The target is a DUF309 domain-containing protein from an unclassified Mesorhizobium, possibly just one domain of the full protein, and the binder is a nanobody.

Target sequence: MTVAVGEALGSDVFLWGIDLFNHGYYWEAHEAWEPLWQAAKQSAQHRLFFKGLILLAAAGVKIREGKRVAAARHATRAAGLFRQVVRVPGGLFEKALGMTPAALAEHAQAIVAYPVVLREPKPAQPEPVFDFILAPVSESV

Starting nanobody: QVQLVESGGGLVQAGGSLRLSCAASGFTFSFRMMAWYRQAPGKEREWVAAINRSGSLTKYADSVKGRFTISRDNAKNTVYLQMNSLKPEDTAVYYCYVLIKRQYWGQGTQVTVSA

Computed backbone of the complex, before any changes:
């Protein structure tokens, strides 16, 4: 069954993924967004968007593991997908991120060129590795 | 202006229970994931539990799973940590935490678990 365009991006599951990503829980964010990606069969734009987020989370996992080449591959692919996300009525994807998908693509590409942090793995301590925050518009202040 | 004020810590014998509270102000509480961290003497601060904005989804560190319960009351702008079956290894300062555009921490509340 199809999910209406705006409902997934306001769901507890989507927003949980946003919070997890911002806090450095990259594997968990990946897991939260995966079902949304699978359920978005009827919308190529939503599938690009969710897959981009999943790959960006995967890049975060690889950065935490000290695997720079794999992180760069995931981040580059994520950037490519975000650049394919076109404007839809209402600025839906921009509102879900607090920035345009194109801007997020630039952040992803910058990670490849200038990694923010190189850290030894700390399995029990999630730490953010990106210098940006995803901030859905409804969360300002 | 963001404020997080923890309370409810204290001294308790192993096997006992404590309930921590964190009163939050200066931001829209119901829009934010909340978390508890702890820091034992000589150790790095470590994550303990997190709860989504509605309270419907939670995640726990393996060391506390099944013993600790995070909850929230969005009408009172308060997040809780119910700690049961306490062990000496749970001795730490416990911190309430929120991430908005940057990290905000409470002052911490001491929990000491004696053998």
């Amino acid at each position: 069954m199809t999910v209406a365009v705006g409902e997934a991006l306001g769901s507890d599951v989507f927003l949980w993924g946003i919070d997890l990503f911002n806090h450095g829980y990259y594997w968990e964010a990946h897991e939260a967004w995966e079902p949304l990606w699978q359920a978005a069969k009827q919308s190529a734009q939503h599938r690009l968007f969710f897959k981009g987020l999943i790959l960006l989370a995967a890049a975060g996992v690889k950065i935490r593991e000290g695997k720079r080449v794999a992180a760069a591959r995931h981040a580059t692919r994520a950037a490519g997908l975000f650049r394919q996300v076109v404007r839809v009525p209402g600025g839906l994807f921009e509102k879900a991120l607090g920035m345009t998908p194109a801007a997020l693509a630039e952040h992803a590409q910058a990670i490849v060129a200038y990694p923010v942090v190189l850290r030894e793995p700390k399995p029990a301590q999630p730490e953010p590795v990106f210098d940006f925050i995803l901030a859905p518009v409804s969360e300002s202040v | 202006q963001v404020q997080l004020v923890e309370s409810g810590g204290g001294l308790v014998q192993a096997g006992g229970s404590l309930r921590l509270s964190c009163a939050a102000s200066g931001f829209t509480f119901s829009f934010r994931m909340m978390a508890w961290y702890r820091q034992a003497p000589g150790k790095e601060r470590e994550w303990v539990a997190a709860i989504n904005r509605s309270g419907s989804l939670t995640k726990y560190a393996d060391s506390v799973k099944g013993r600790f319960t995070i909850s929230r009351d969005n009408a009172k702008n308060t997040v809780y940590l119910q700690m049961n079956s306490l062990k000496p290894e749970d001795t730490a300062v416990y911190y309430c935490y929120v991430l908005i555009k940057r990290q905000y921490w409470g002052q911490g509340t001491q929990v000491t678990v004696s053998a």

The site is largely helical, taking in the target's Asp12, Leu15, Trp16, Asp19, Asn22, His23, Glu28, Ser138 and Glu139, with loop residues such as Tyr25, Gln125 and Pro126 alongside. Numbering runs sequentially along each chain and follows no antibody scheme. Every structure and outcome here comes from prediction, and nothing has been measured. The starting nanobody serves as the current lead until a variant outranks it.

Versus the current lead, the M33N+S54H variant is predicted to be a far weaker binder. In the lead, CDR1 Met33 lies against the target's Trp16, Asp19 and His23, and CDR2 Ser54 hydrogen-bonds to its Asp12. Asparagine is shorter and more polar than methionine, and histidine is bulkier than serine. Either could hurt, but the variant has no reliable pose to inspect.

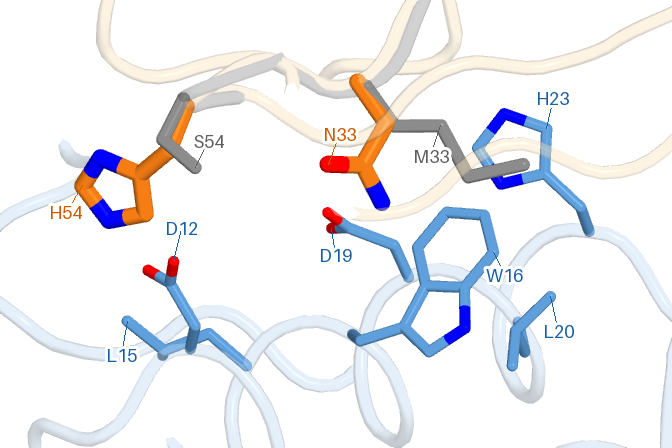
M33N+S54H laid onto the earlier design's pose near target Asp12, Trp16, Asp19 and His23, with old side chains gray, new ones orange and target residues blue. Throughout, dashed lines are the polar contacts of just the one model drawn; a bond that most other predictions lack is treated as absent in the text.

Predicted binding after Y97S+L99N is reduced. In CDR3, Tyr97 rests on the target's His23, and Leu99 on both Asn22 and His23. Smaller polar side chains plausibly leave that patch uncovered, although the new complex is too uncertain to confirm it.

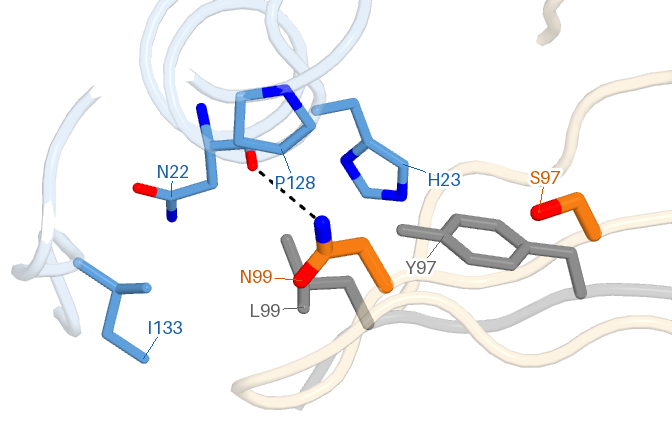
Y97S+L99N near target Asn22 and His23.

When it comes to R32L+N52W, modelled binding gets much worse, and no dependable pose emerges. Leucine cannot reproduce the salt bridge and hydrogen bond that CDR1 Arg32 makes with the target's Glu139. Tryptophan may also be too large for the spot where CDR2 Asn52 meets the target's Trp16.

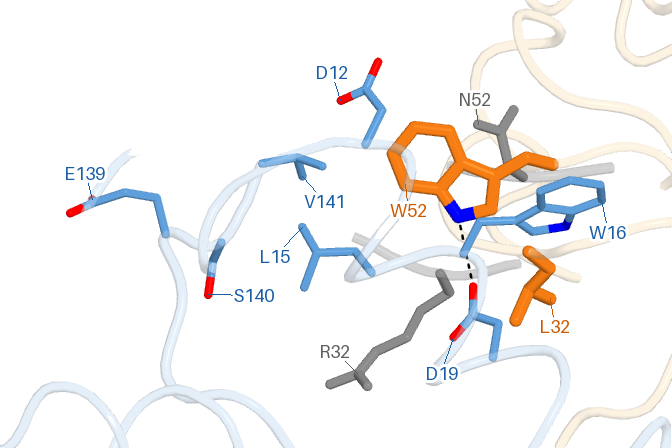
R32L+N52W near target Trp16 and Glu139.

Against the lead, I51F+R53K+L99Y is expected to bind far more weakly. The binder's Ile51 only grazes the target's Trp16, but Arg53 leans on Leu15 and forms salt bridges to both Asp19 and Glu139. Lysine keeps the charge without the broad guanidinium group, while tyrosine adds bulk where Leu99 meets the target's His23. With no trustworthy pose, the blame cannot be divided.

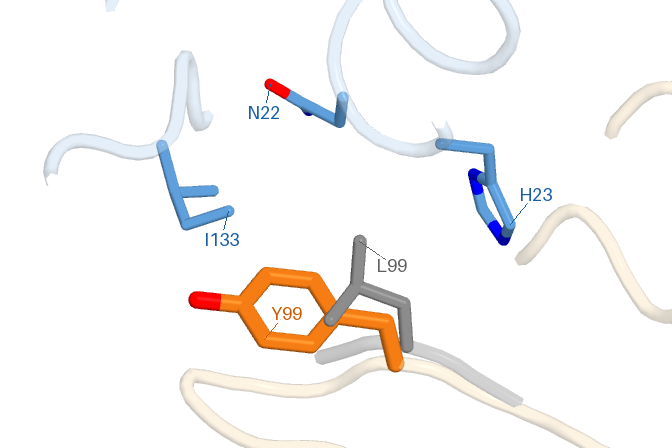
L99Y laid onto the earlier design's pose, near target Asn22, His23 and Ile133.

Computed binding after F31K+N52S is improved. CDR1 Phe31 simply sat against the target's Ser138, whereas Lys31 hydrogen-bonds to that residue's backbone, and a positive charge may suit this acidic neighbourhood. The binder's Ser52 keeps the contact with the target's Trp16 using a smaller side chain. Either edit could be responsible, and both go into the current lead.

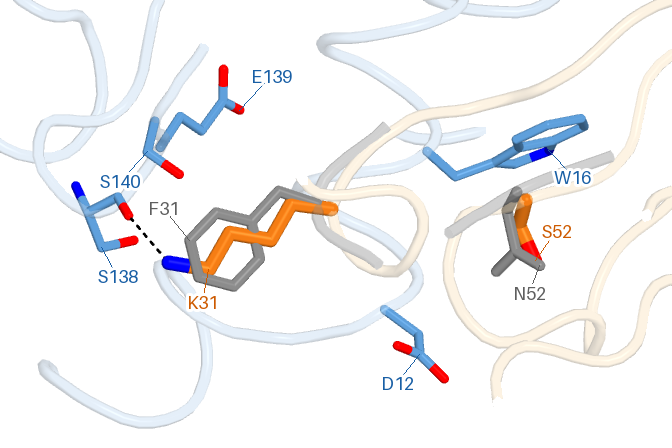
F31K+N52S near target Trp16 and Ser138.

With M33F+L99V, predicted binding gets much worse. The binder's Phe33 still meets the target's Trp16, Asp19 and His23, but misses Tyr25, which Met33 reaches in this lead. The shorter Val99 keeps the target's His23 and loses Asn22. Extra contact between the binder's Arg32 and the target's Glu139 does not compensate, so reach and shape seem to matter here beyond hydrophobicity.

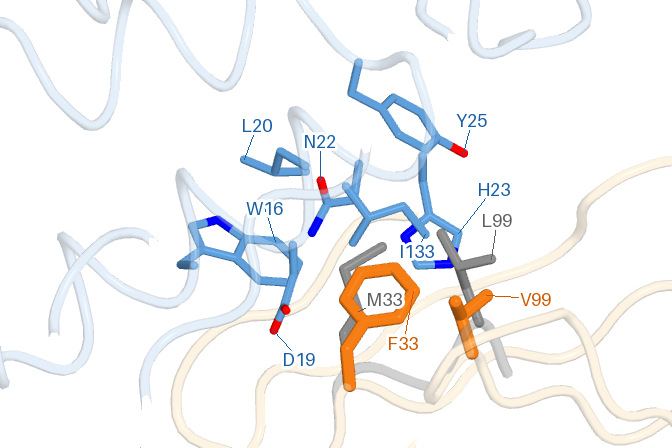
M33F+L99V near target Trp16, Asn22, His23 and Tyr25.

Versus the current lead, G26D+F27H is predicted to be the weaker binder. CDR1 Gly26 has no persistent target contact and Phe27 only brushes the target's Val141, while neither replacement engages the target steadily. The contacts do not explain the loss, though a change in the loop's shape might.

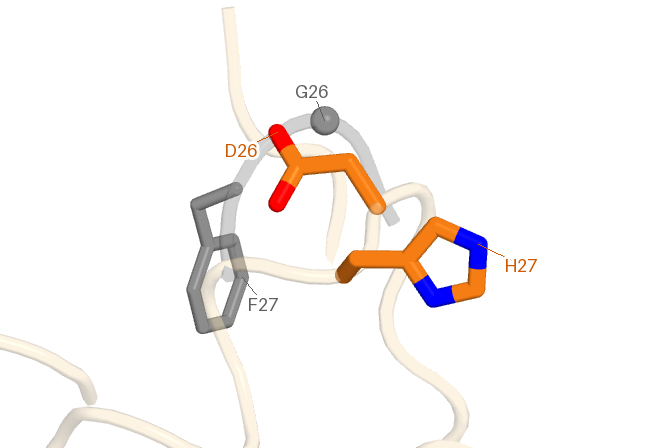
G26D+F27H with the old binder laid onto the new pose, and no target residue close enough to be drawn.

Modelled binding after S54L+I100K is improved. The binder's Leu54 lies against the target's Asp12 and hydrogen-bonds to it through the main chain, replacing the serine's side-chain bond. Position 100, in CDR3, is marginal to the interface before and after. Elsewhere, the binder's Ser52 gains a hydrogen bond to Asp12, Ala50 reaches Trp16 and Tyr37 reaches Gln125, while framework Trp47 lets go of the target's Tyr25 and Pro126. The gain may reflect this wider resettling, and both edits are carried forward.

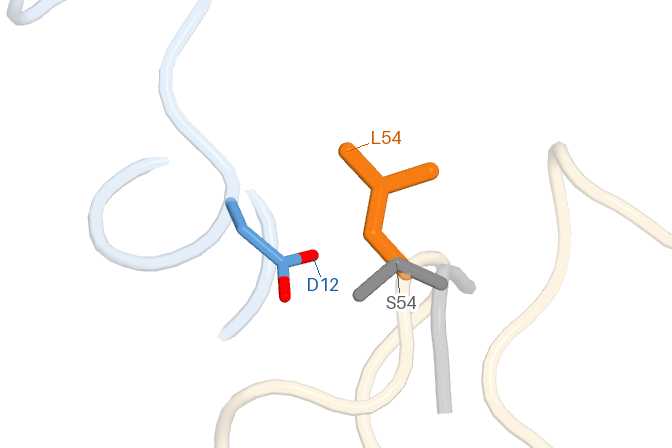
S54L beside target Asp12.

As for S52N+L54S, which restores two starting residues, computed binding gets much worse. The binder's Ser54 bonds to the target's Asp12 again and Trp47 recovers its contacts. Asn52 still touches the target's Trp16 but lacks the bond Ser52 made to Asp12, and the Arg53 backbone loses its bond to that aspartate too. A looser hold of CDR2 on Asp12 is a possible cause.

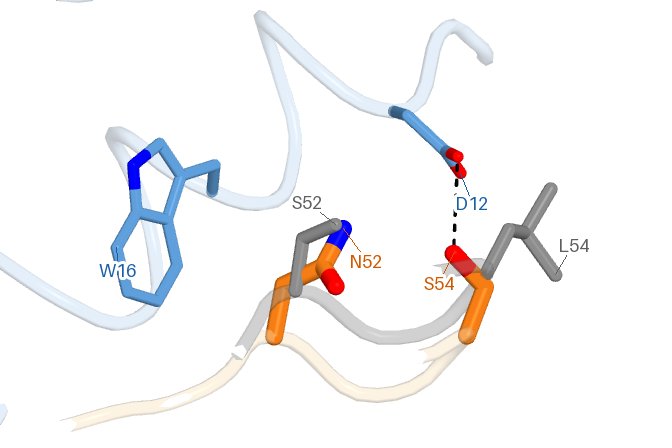
S52N+L54S near target Asp12 and Trp16.

Compared with the lead, L54Y+S56K is expected to be a far weaker binder. CDR2 Ser56 holds the target's Asp12 through both side chain and backbone, and Lys56 trades these bonds for a salt bridge. The binder's Tyr54 hardly reaches the aspartate, and Ser52 loses its bond to it. Apparently an opposite charge is no substitute for a close cluster of hydrogen bonds.

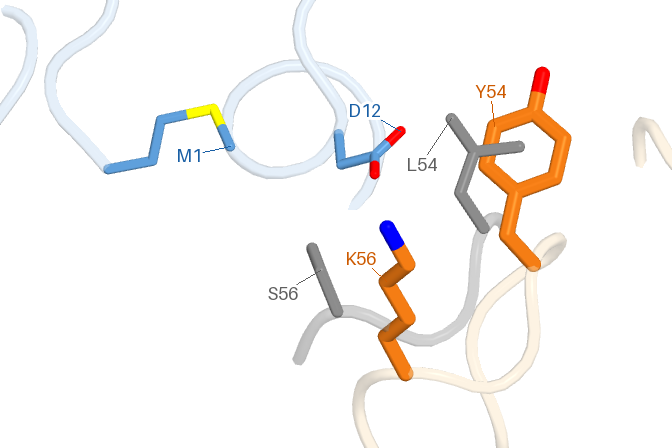
L54Y+S56K near target Met1 and Asp12.

Predicted binding after R53Y+L54P is sharply reduced, with no well-defined pose. Tyrosine cannot make the salt bridges from the binder's Arg53 to the target's Asp19 and Glu139. Proline has no backbone NH to offer the target's Asp12 and could also distort the CDR2 turn.

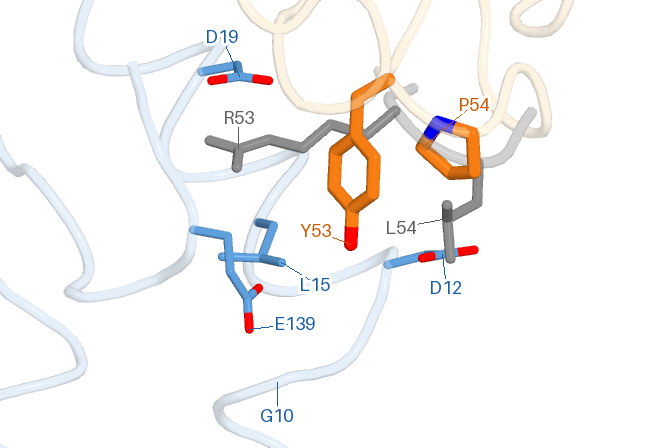
R53Y+L54P near target Asp12, Leu15, Asp19 and Glu139.

When it comes to A50M+L54Y, modelled binding stays about where it was, and the lead is unchanged. The binder's Met50 extends from the target's Trp16 to Tyr25, and Lys59 gains contact with Tyr25 and a salt bridge to Glu28. This time Tyr54 keeps the leucine's hold on the target's Asp12 and adds a hydrogen bond to the Gly10 backbone. Tyrosine can therefore fit here, which points to S56K as the earlier problem, unless Met50 is masking a cost.

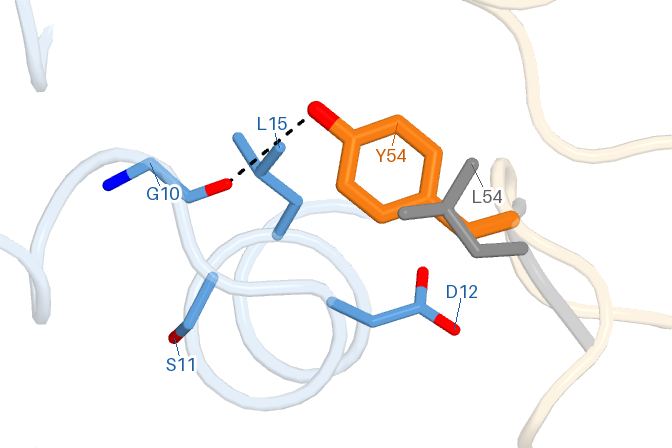
L54Y near target Gly10 and Asp12.

Versus the current lead, L54S+L57F+Q103G is predicted to be the stronger binder. CDR2 Phe57 covers the target's Asp12, Val13 and Trp16 as leucine did, and its ring may fit that surface better. The binder's Ser54 hydrogen-bonds to Asp12, and CDR3 position 103 has no steady contact either way. Trp47 regains the target's Tyr25 and bonds to Gln125 through its backbone, while the contacts that Tyr37, Ala50 and Ser52 gained earlier disappear. All three edits enter the lead, with none singled out. Since Ser54 is acceptable here, Asn52 becomes the likelier culprit in S52N+L54S.

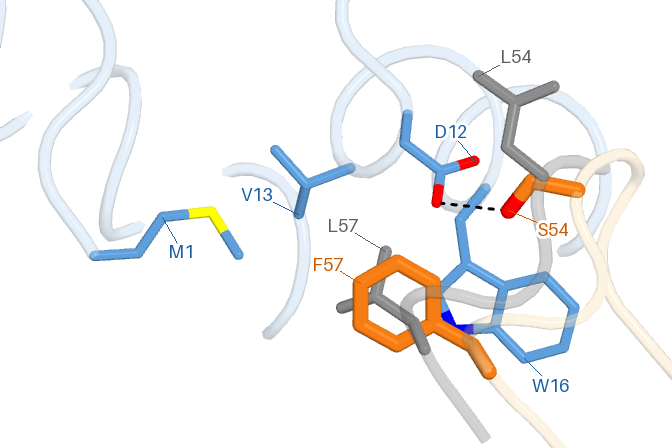
L54S+L57F near target Asp12, Val13 and Trp16.

Computed binding after S52D+K101R is greatly reduced. The binder's Asp52 still touches the target's Trp16, and CDR3 position 101 only skims its Ile133 with either residue, so the contact pattern offers no explanation. A reasonable guess is repulsion between the new carboxylate and the target's Asp12 and Asp19.

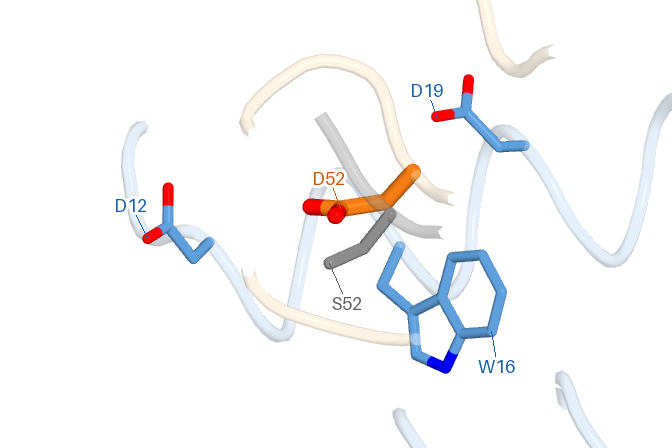
S52D near target Asp12, Trp16 and Asp19.

With R53K+S56T, predicted binding gets much worse, conservative as both edits look. The binder's Lys53 stays on the target's Leu15 but bridges to neither Asp19 nor Glu139, and Arg32 loses its own salt bridge to Glu139. Thr56 no longer hydrogen-bonds to the target's Asp12. These polar contacts seem to depend on exact side-chain geometry.

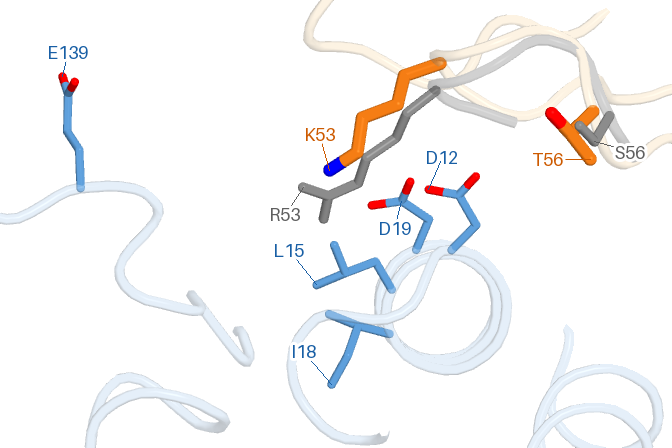
R53K+S56T near target Asp12, Leu15, Asp19 and Glu139.

Against the lead, R53L+S54Y+F57H is expected to bind far more weakly, and it cannot be placed reliably. Leucine removes the charge that the binder's Arg53 offers to the target's Asp19 and Glu139, tyrosine replaces the serine that bonds to Asp12, and histidine sets a more polar ring against Val13 and Trp16. As Tyr54 was tolerated once, the other two edits are the more suspect.

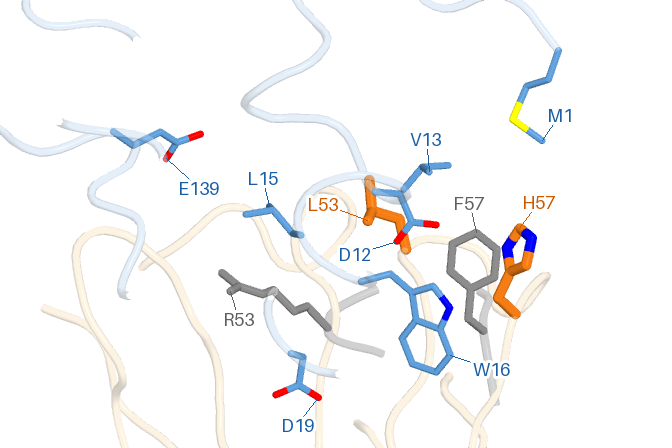
R53L+S54Y+F57H near target Asp12, Val13, Trp16, Asp19 and Glu139.

Modelled binding after S52T+F57H is sharply reduced, again without a credible pose. The binder's Ser52 and Phe57 both lie against the target's Trp16. Threonine's extra methyl may crowd that spot, or histidine may cover it poorly, and the pair cannot tell us which.

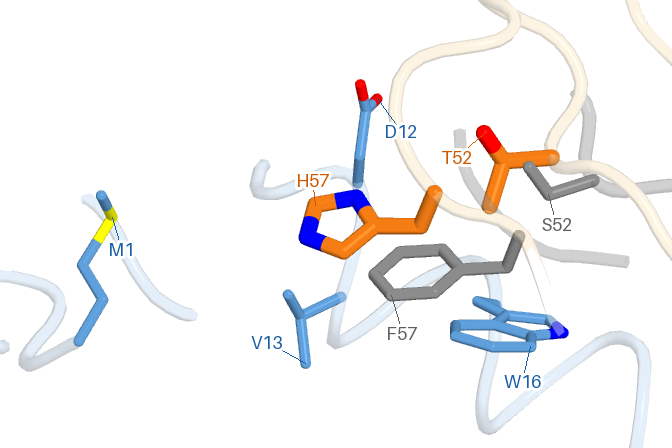
S52T+F57H near target Asp12, Val13 and Trp16.

As for R53I+K100M, computed binding gets much worse, and the pose shifts. The binder's Ile53 keeps the target's Leu15 and picks up Asp12, but the salt bridges to Asp19 and Glu139 are gone. The bonds from Lys31, Arg32 and Trp47 to the target's Ser138, Glu139 and Tyr25, respectively, also break, and new CDR2 contacts do not make up for them. Position 100 remains peripheral, so losing the arginine is the likelier cause.

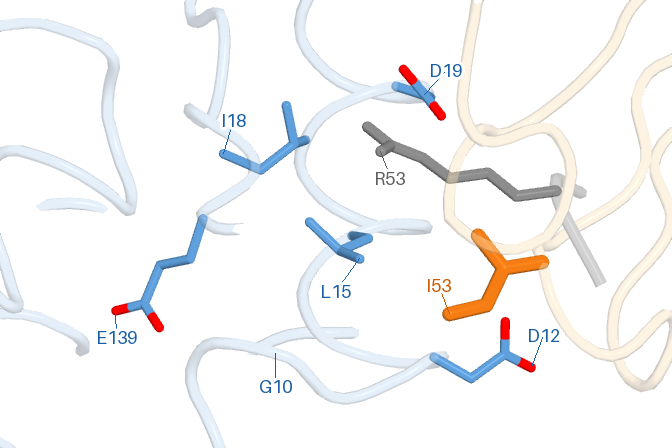
R53I near target Asp12, Leu15, Asp19 and Glu139.

The best design overall is thus the L54S+L57F+Q103G variant, which differs from the start by F31K+N52S+L57F+I100K+Q103G, position 54 having returned to serine. It is predicted to bind far better than the starting nanobody, with a confidently modelled interface.

Final nanobody: QVQLVESGGGLVQAGGSLRLSCAASGFTFSKRMMAWYRQAPGKEREWVAAISRSGSFTKYADSVKGRFTISRDNAKNTVYLQMNSLKPEDTAVYYCYVLKKRGYWGQGTQVTVSA

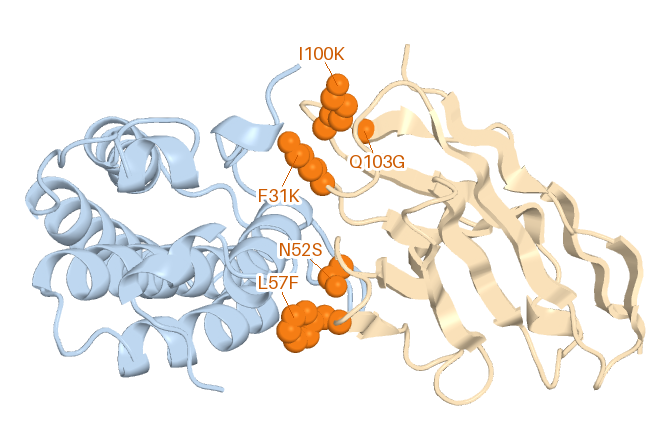
The whole final complex, with the target pale blue, the binder pale orange and side chains that differ from the start as orange spheres.

For this target, the predictions favor arginine at binder position 53, spanning the target's Asp19 and Glu139, supported by Arg32 at Glu139 and Lys31 at the Ser138 backbone. Every variant that replaces Arg53 fares far worse, even with lysine, though always in company with other edits. Around the target's Asp12 and Trp16 they favor small serines at binder positions 52 and 56, while position 54 can take serine, leucine or, in one setting, tyrosine.

They also favor well-fitted nonpolar cover: the binder's flexible Met33 across the target's Trp16, His23 and Tyr25, phenylalanine or leucine at 57 over Val13 and Trp16, and Tyr97 and Leu99 at His23. Trp47 against the target's Tyr25 and Lys59 paired with its Glu28 complete the interface. The changes to avoid, judging from combined edits, are bulk or negative charge at binder position 52, lysine or threonine at 56, histidine at 57, smaller or polar residues at 33, 97 and 99, and altering Gly26 and Phe27 together, however little they touch the target.